User: The target is small ribosomal subunit protein uS8 from a Candidatus Parcubacteria bacterium.

Target sequence: MNHGISQIINNLKTANIAGKEKTTFGFSKFRKSILDKLSDLGFVSNVKVTGAVPIQYIEVSLVYETDGKPKIAGVQQLSKYSRRVYGSYREAHQVKNGYGALLVSTPKGVLTDREVRAQKIGGEFLFKIW

Starting binder: MSEEELDEYARRYWEVAKKYGKGVIAVEPDKEGYLYLYIAGEGEPLELIAKIRPSEFDEFLKRVDEKLRREANQ

Modelled complex:
Amino acid sequence: MNHGISQIINNLKTANIAGKEKTTFGFSKFRKSILDKLSDLGFVSNVKVTGAVPIQYIEVSLVYETDGKPKIAGVQQLSKYSRRVYGSYREAHQVKNGYGALLVSTPKGVLTDREVRAQKIGGEFLFKIW
Amino acid sequence: MSEEELDEYARRYWEVAKKYGKGVIAVEPDKEGYLYLYIAGEGEPLELIAKIRPSEFDEFLKRVDEKLRREANQ
Repeated sequence: MNHGISQIINNLKTANIAGKEKTTFGFSKFRKSILDKLSDLGFVSNVKVTGAVPIQYIEVSLVYETDGKPKIAGVQQLSKYSRRVYGSYREAHQVKNGYGALLVSTPKGVLTDREVRAQKIGGEFLFKIW
Repeated sequence: MSEEELDEYARRYWEVAKKYGKGVIAVEPDKEGYLYLYIAGEGEPLELIAKIRPSEFDEFLKRVDEKLRREANQ
């Protein structure tokens, strides 16, 4: 489940540094769930599945501020290859005073800190983004 | 160990801890194959409570389940 997080983060970071308009990922339900949530939060846009079974991709558009800087300012992984972290909804605190988000893997899907607190459901703390 | 095995150990440990209202758990393997097992109450720092071999995991879960049950009944 978790090994794909670093790949998503590195892909987005590399594309942002290169100033690209779009980037692609190999398809998985987990990657799609994360990218959809990042789109809901405004960190990426235009999440689109392309290609045909059995080889599909996810294409996203990168988001930039008006001054040209990437919308994604920073990312902090919490669960990674060498460690897993689980917590209650009460421990899913605001990120950057509410301007960022913590992504949590739950039985109900990938949720933000706000969503897990509203639904009172805990899970695996994946990463913070702002 | 494999990522799938680590995911399963962490999931099983969380299921026990959350029954008793614990705030956070963490599971960290070392390169010698030991599992370091952490727990915290809400708002508290993580504490290391066990260093075990994976073969001892089922027994660890029984011990922590019983310990947390007793603490919840006090």

Reply: Every structure and outcome here comes from a computed prediction, and none has been confirmed by experiment.

User: The binder's Lys22 sits in a loop and only grazes the target's Ser88. What does p.Lys22Leu do to the strength of the complex?

Reply: It weakens it, in the prediction. Leu22 is just as marginal a neighbour of Ser88, and the binder's Asp7 gains a hydrogen bond to the backbone of the target's Met1. These contacts don't explain the decline, and Lys22 stays.

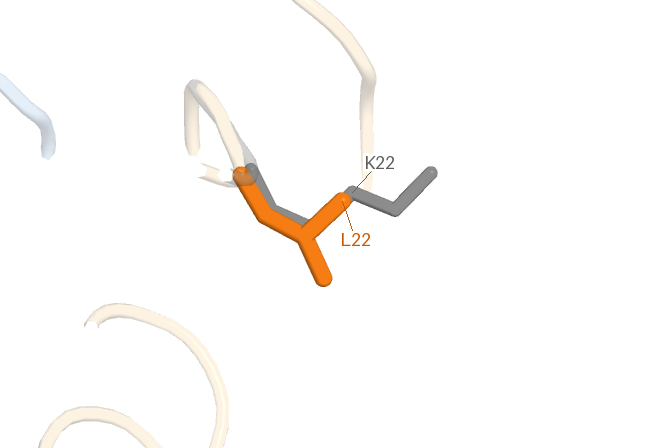
The edit p.Lys22Leu, with the old side chain gray and the new one orange; target residues, blue in other close-ups, are too distant to be drawn. The close-ups each come from a single predicted structure, whose polar contacts are dashed; the discussion ignores those that don't recur across predictions.

User: In another binder loop, Glu42 rests against the target's Arg90 and forms a salt bridge with it. Would p.Glu42Ser make binding worse or better?

Reply: Neither, as modelled. Ser42 gives up Arg90 and hydrogen-bonds to the target's Glu91 instead. The new bond may offset the loss, or the salt bridge may be worth little. The starting binder remains the best design so far.

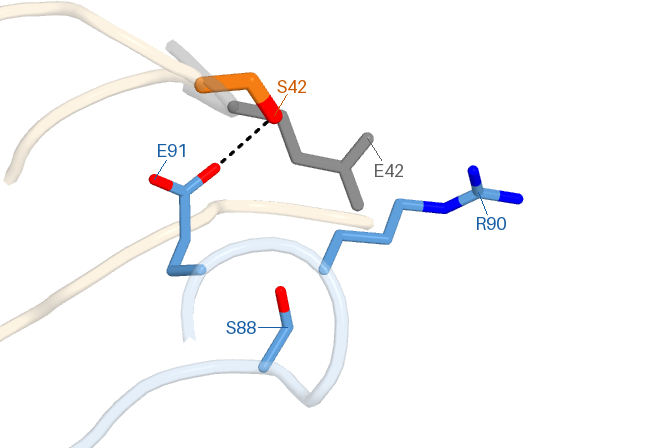
The edit p.Glu42Ser beside the target's Ser88, Arg90 and Glu91.

User: Tyr34 in the binder's second strand and Glu47 in its third make no lasting contact with the target. How would you describe the impact of p.Tyr34Trp with p.Glu47Lys?

Reply: Positive, according to the prediction. Neither new residue makes steady contact with the target, so the interface offers no explanation. An effect on the binder's own fold or charge is conceivable, and neither edit can be credited alone. Both are carried forward in the best design so far.

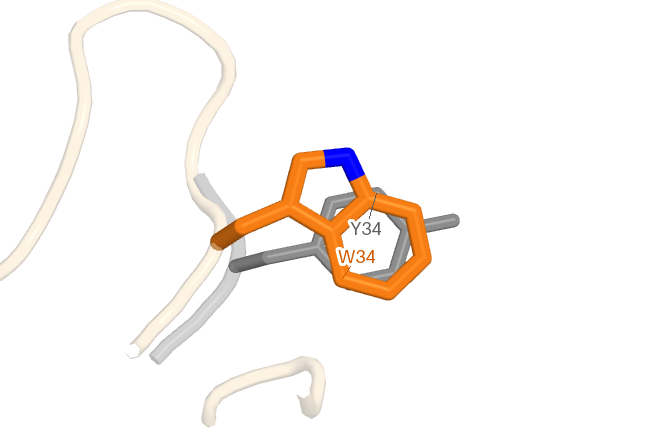
The edit p.Tyr34Trp, with no target residue near enough to be drawn.

User: Ala26, in the binder's first strand, lightly brushes the target's Arg83, Arg84 and Val85. Is it true that p.Ala26Asp would leave binding unaffected?

Reply: No, predicted binding drops sharply, even though Asp26 forms a salt bridge with Arg83. Its neighbours, the binder's Ile25 and Val27, pair with a target strand through backbone hydrogen bonds. Aspartate is a poor strand former and costly to shield from water, which probably outweighs the new charge pair. Ala26 is kept.

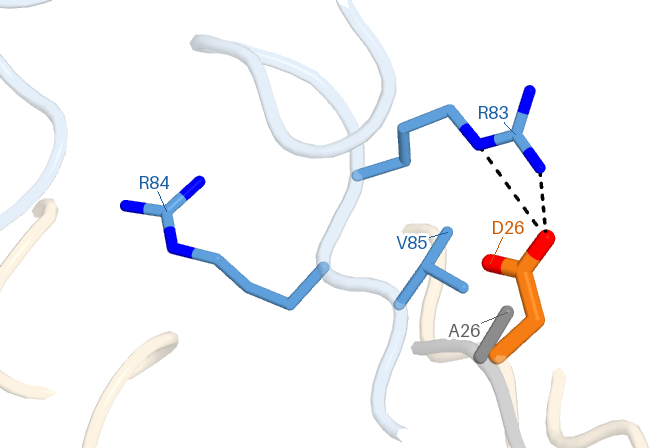
The edit p.Ala26Asp with the target's Arg83, Arg84 and Val85.

User: Next door, the binder's Val27 makes a backbone-to-backbone hydrogen bond with the target's Arg84. Does the p.Val27Ser candidate bind more tightly or more loosely than the best design so far?

Reply: Much more loosely, by the prediction, which no longer places the binder on the target with any certainty. Serine has the same backbone atoms to offer, but lacks valine's branched, nonpolar side chain and strong preference for strands. Valine probably holds this segment in shape for pairing, and it stays.

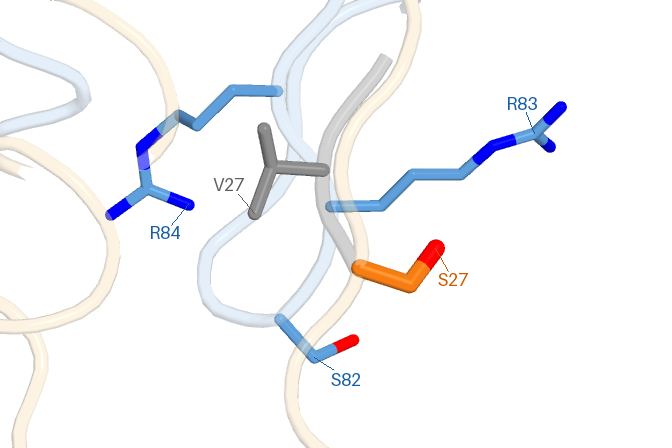
The edit p.Val27Ser near the target's Ser82, Arg83 and Arg84.

User: The binder's Glu42 lies against the target's Arg90 and pairs with its charge, but is also near the negative Glu91. What does p.Glu42Pro do to the strength of the complex?

Reply: Nothing notable is predicted. Pro42 loses Arg90 and only skims Glu91. Serine and proline both remove an attraction and a repulsion together, so the two may roughly cancel. The best design so far is unchanged.

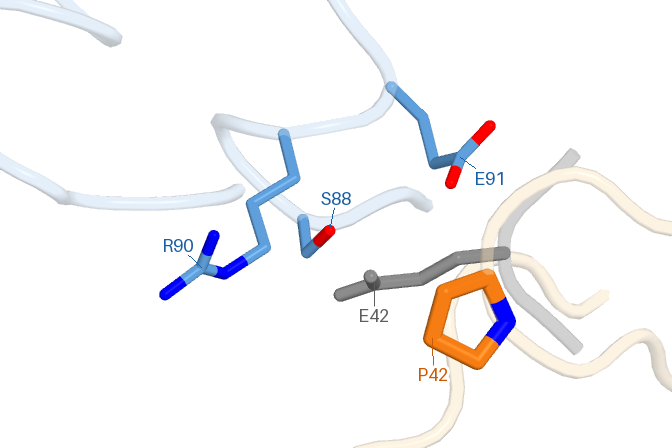
The edit p.Glu42Pro alongside the target's Ser88, Arg90 and Glu91.

User: In the binder's first strand, Gly23 shares a backbone hydrogen bond with the target's Ser88, and Glu28 leans on the target's Arg83. Would p.Gly23Thr with p.Glu28Asp make binding worse or better?

Reply: Far worse, as computed. Thr23 keeps the backbone bond, presses against Ser88 and Glu91, and hydrogen-bonds to Glu91, while Asp28 still touches Arg83. The binder's Leu6 and Pro29 gain contact with the target's Ser82, but its Glu42 stops resting on Arg90 and its Gly43 loses a backbone hydrogen bond to Glu91.

A side chain at position 23 may push that loop away, though aspartate could also unsettle the strand. Neither edit is kept.

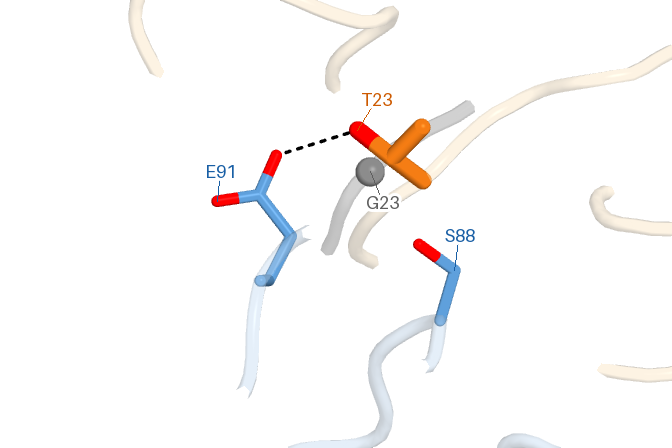
The edit p.Gly23Thr next to the target's Ser88 and Glu91.

User: Glu3, in the binder's first helix, hydrogen-bonds to the target's His3 and touches both His3 and Tyr81. How would you describe the impact of p.Glu3Asn?

Reply: Negligible, going by the prediction. Asn3 settles against the target's Met1 and Asn2 and hydrogen-bonds to Arg84. This end of the helix seems able to trade one set of polar partners for another. Glu3 stays in the best design so far.

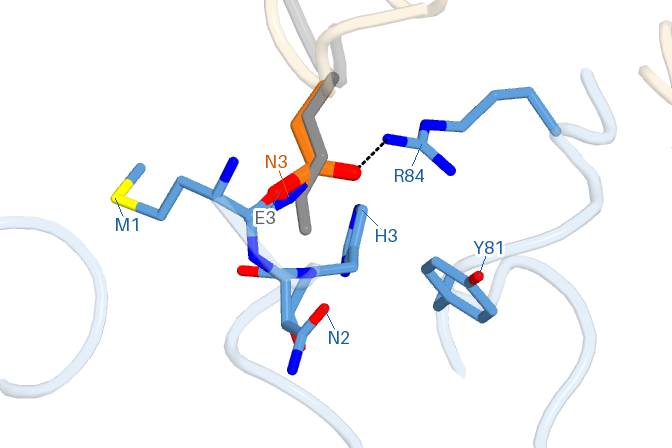
The edit p.Glu3Asn among the target's Met1, Asn2, His3, Tyr81 and Arg84.

User: Besides Glu3, with its contacts to the target's His3 and Tyr81, that binder helix carries Trp14, which covers the target's Tyr86, Gly87 and Ser88. Is it true that p.Glu3Gln with p.Trp14Ser would leave binding unaffected?

Reply: No, modelled binding falls a long way. Gln3 touches Tyr81 and hydrogen-bonds to its backbone and to Arg84. Ser14 reaches only Tyr86, and the binder's Glu42 loses its hold on Arg90. Since position 3 tolerates asparagine, losing the broad tryptophan ring is the likelier cause, although the pair doesn't isolate it. Both edits are dropped.

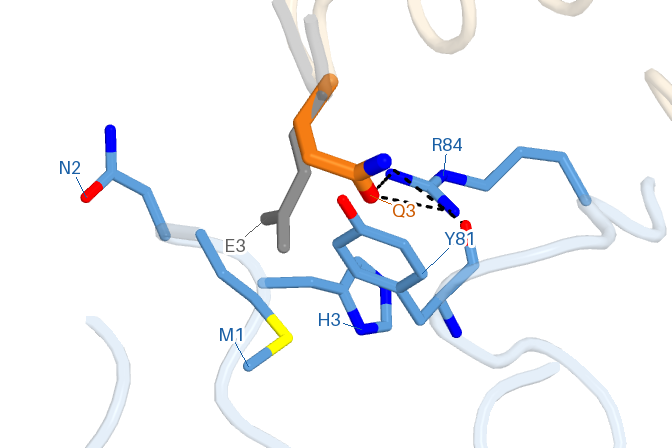
The edit p.Glu3Gln with the target's Met1, Asn2, His3, Tyr81 and Arg84.

User: The binder's Glu42 still has its contact and salt bridge with the target's Arg90, close to the like-charged Glu91. Does the p.Glu42Ile candidate bind more tightly or more loosely than the best design so far?

Reply: More tightly, the prediction says. Ile42 rests against Arg90, whose side chain offers a nonpolar stretch as well as a charge. Serine and proline also remove the negative charge near Glu91, but lose touch with Arg90. Isoleucine probably gains by relieving the repulsion while keeping the contact. It joins the best design so far.

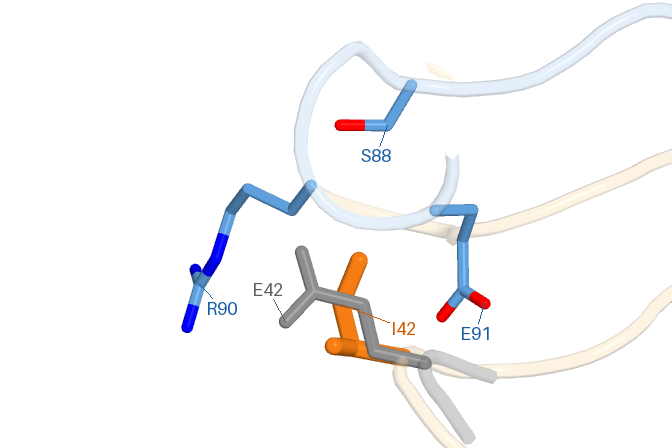
The edit p.Glu42Ile beside the target's Ser88, Arg90 and Glu91.

User: Ala10 in the binder's first helix nestles against the target's Arg84 and Tyr86. Ile25 in its first strand touches Tyr86 and hydrogen-bonds with it backbone to backbone. What do p.Ala10Gly and p.Ile25Arg together do to the strength of the complex?

Reply: They weaken it greatly in the prediction, leaving no reliable bound arrangement. Glycine removes a methyl group and tends to loosen helices, while arginine brings a long, charged side chain to a nonpolar contact. Either could disrupt the fit around Tyr86, and neither is carried forward.

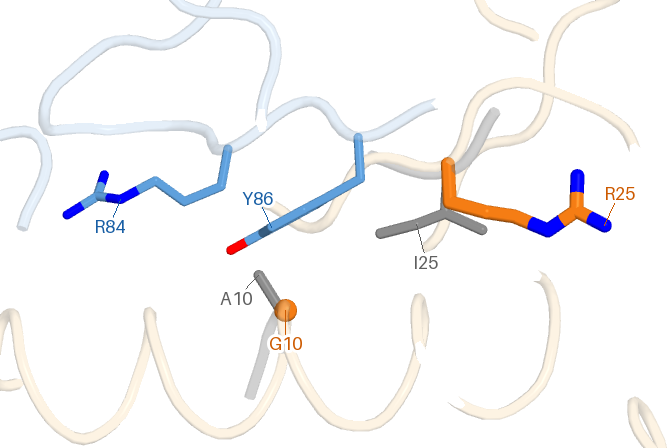
The edits p.Ala10Gly and p.Ile25Arg with the target's Arg84 and Tyr86.

User: Asp7, in the binder's first helix, forms a salt bridge with the target's Arg84 but lies near its negative Glu124. Would p.Asp7Arg make binding worse or better?

Reply: Worse, as modelled. The relationships reverse: Arg7 bridges to Glu124 and brings a positive charge near Arg84. The two bridges are apparently unequal, perhaps because Arg84 lies on the very strand the binder pairs with. Asp7 stays.

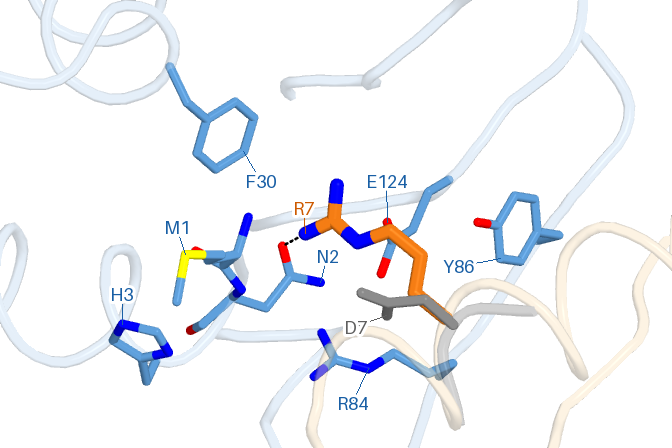
The edit p.Asp7Arg with nearby target residues, including Arg84, Tyr86 and Glu124.

User: In the best design so far, the binder's Asp7 forms a salt bridge with the target's Arg84, and its Glu28 forms one with Arg83. How would you describe the impact of p.Asp7Leu with p.Glu28Gln?

Reply: Negative, on the computed evidence. Leu7 touches the target's Met1 and Gln28 still lies along Arg83, but both salt bridges are gone. Removing the repulsion from Glu124 does not seem to compensate. The cost can't be divided between the edits, and both acidic residues are retained.

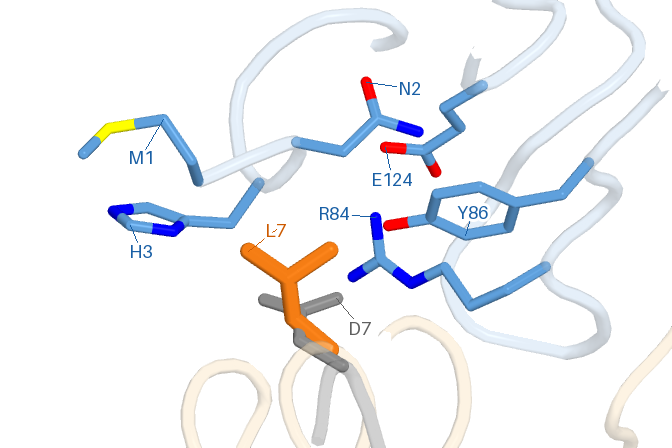
The edit p.Asp7Leu near the target's Met1, Arg84, Tyr86 and Glu124.

User: The binder's Ala26 has only glancing contact with the target's Arg83, Arg84 and Val85, and its Ile42 rests on Arg90. Is it true that p.Ala26Tyr with p.Ile42Ala would leave binding unaffected?

Reply: No, binding is expected to drop steeply. Tyr26 lies against Arg83 and Val85, Ala42 merely grazes Glu91, and the binder's Gly43 loses its backbone hydrogen bond to Glu91. Giving up the Arg90 contact probably costs something, and the large ring may crowd the paired strands. The edits aren't tested separately, and both are dropped.

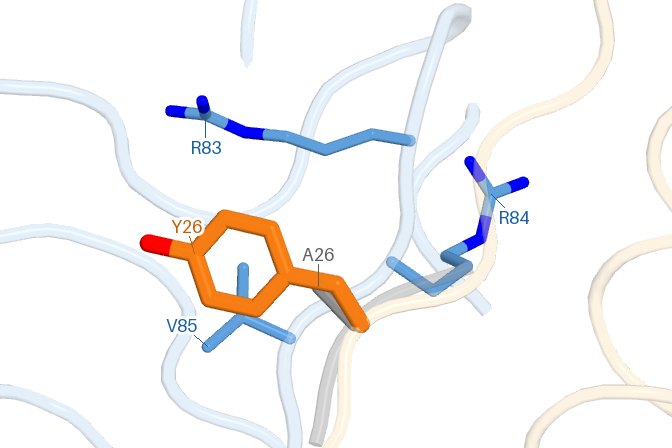
The edit p.Ala26Tyr against the target's Arg83, Arg84 and Val85.

User: The binder's Glu3 now only brushes the target's Met1, His3 and Arg84, while Leu6 in the same helix sits against Arg84. Does the candidate with p.Glu3Gln and p.Leu6Lys bind more tightly or more loosely than the best design so far?

Reply: Far more loosely, in the prediction. Both new residues touch the target's Tyr81, Lys6 hydrogen-bonds to its side chain and backbone, and the binder's Ala26 gains contact with Arg83. Yet position 6 no longer covers Arg84.

Replacing that nonpolar contact with a positive charge is a plausible cause. Still, glutamine at position 3 appears in two poor candidates and never alone, so it can't be cleared. Neither edit is kept.

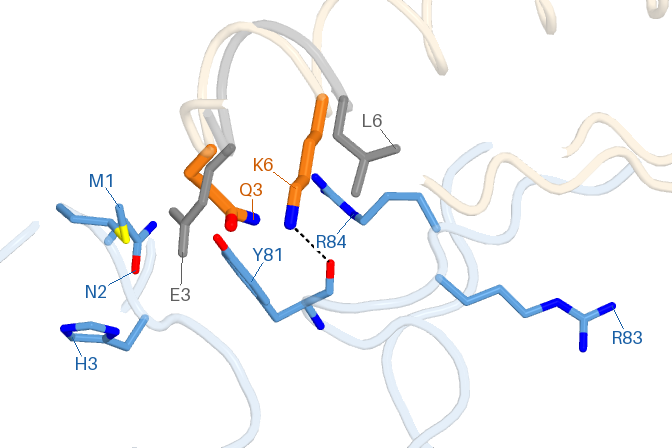
The edits p.Glu3Gln and p.Leu6Lys with nearby target residues, including Tyr81, Arg83 and Arg84.

User: Pro29, in the binder's first strand, hardly reaches the target's Ser82. What does p.Pro29Val do to the strength of the complex?

Reply: It strengthens it, as predicted. Val29 sits against Ser82 and forms a backbone-to-backbone hydrogen bond with it, and the binder's Leu6 also gains contact with Ser82. Proline has no backbone amide hydrogen to donate. Valine has one and suits strands, so it probably lets the pairing run further. This candidate becomes the best design so far.

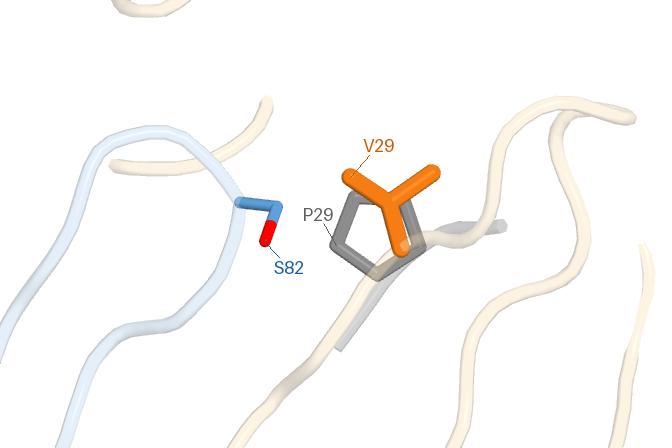
The edit p.Pro29Val beside the target's Ser82.

User: The binder's Asp7 bridges to the target's Arg84 near Glu124, and its Ala10 touches Arg84 and Tyr86. Would p.Asp7His with p.Ala10Ile make binding worse or better?

Reply: Worse, by the prediction. His7 hydrogen-bonds to Tyr86 but loses the salt bridge, while Ile10 touches the same residues as alanine. The binder's Glu28 gains a salt bridge with Arg83, but its Leu6 leaves Ser82 and Arg84, and its Val29 no longer sits snugly on Ser82. The lost bridge may be responsible, or the bulkier isoleucine may displace the helix. Both edits are dropped.

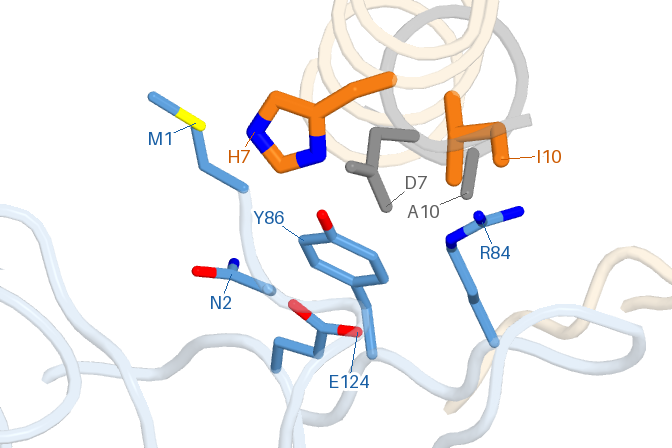
The edits p.Asp7His and p.Ala10Ile with nearby target residues, including Arg84, Tyr86 and Glu124.

User: Which design is best overall?

Reply: The one carrying p.Pro29Val, p.Tyr34Trp, p.Glu42Ile and p.Glu47Lys. It is predicted to bind far better than the starting binder, with a confidently modelled interface.

Final binder: MSEEELDEYARRYWEVAKKYGKGVIAVEVDKEGWLYLYIAGIGEPLKLIAKIRPSEFDEFLKRVDEKLRREANQ

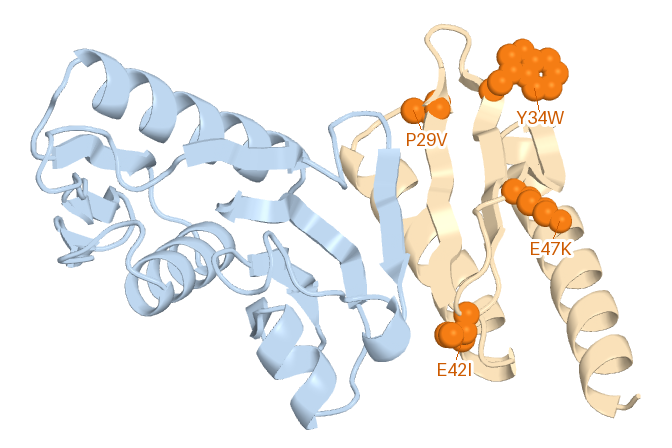
The whole final complex, with the target pale blue, the binder pale orange and the side chains that differ from the start as orange spheres.

User: What does this target want from a binder?

Reply: The predictions favor a strand that pairs with the target from Ser82 to Ser88, through the backbones of the binder's Gly23, Ile25, Val27 and Val29. They favor branched, nonpolar side chains at 27 and 29, and probably at 25, with small residues apparently best at 23 and 26.

On the binder's helix, they favor an acid at 7 for the target's Arg84, since every candidate replacing Asp7 fares worse. Leu6, Ala10 and Trp14 cover the target's Ser82, Arg84 and Tyr86 to Ser88, and look worth keeping, though each is only changed as part of a pair. In the binder's loop, isoleucine at 42 is favored against the target's Arg90, with Gly43 bonded to Glu91. The binder's Trp34 and Lys47 help as a pair, for reasons the contacts don't reveal.

The predictions argue against aspartate at binder position 26, serine at 27, proline at 29, arginine at 7 and leucine at 22. They also caution against chasing new side-chain hydrogen bonds or salt bridges at the expense of the strand pairing or the helix's contacts with the target's Arg84 and Tyr86.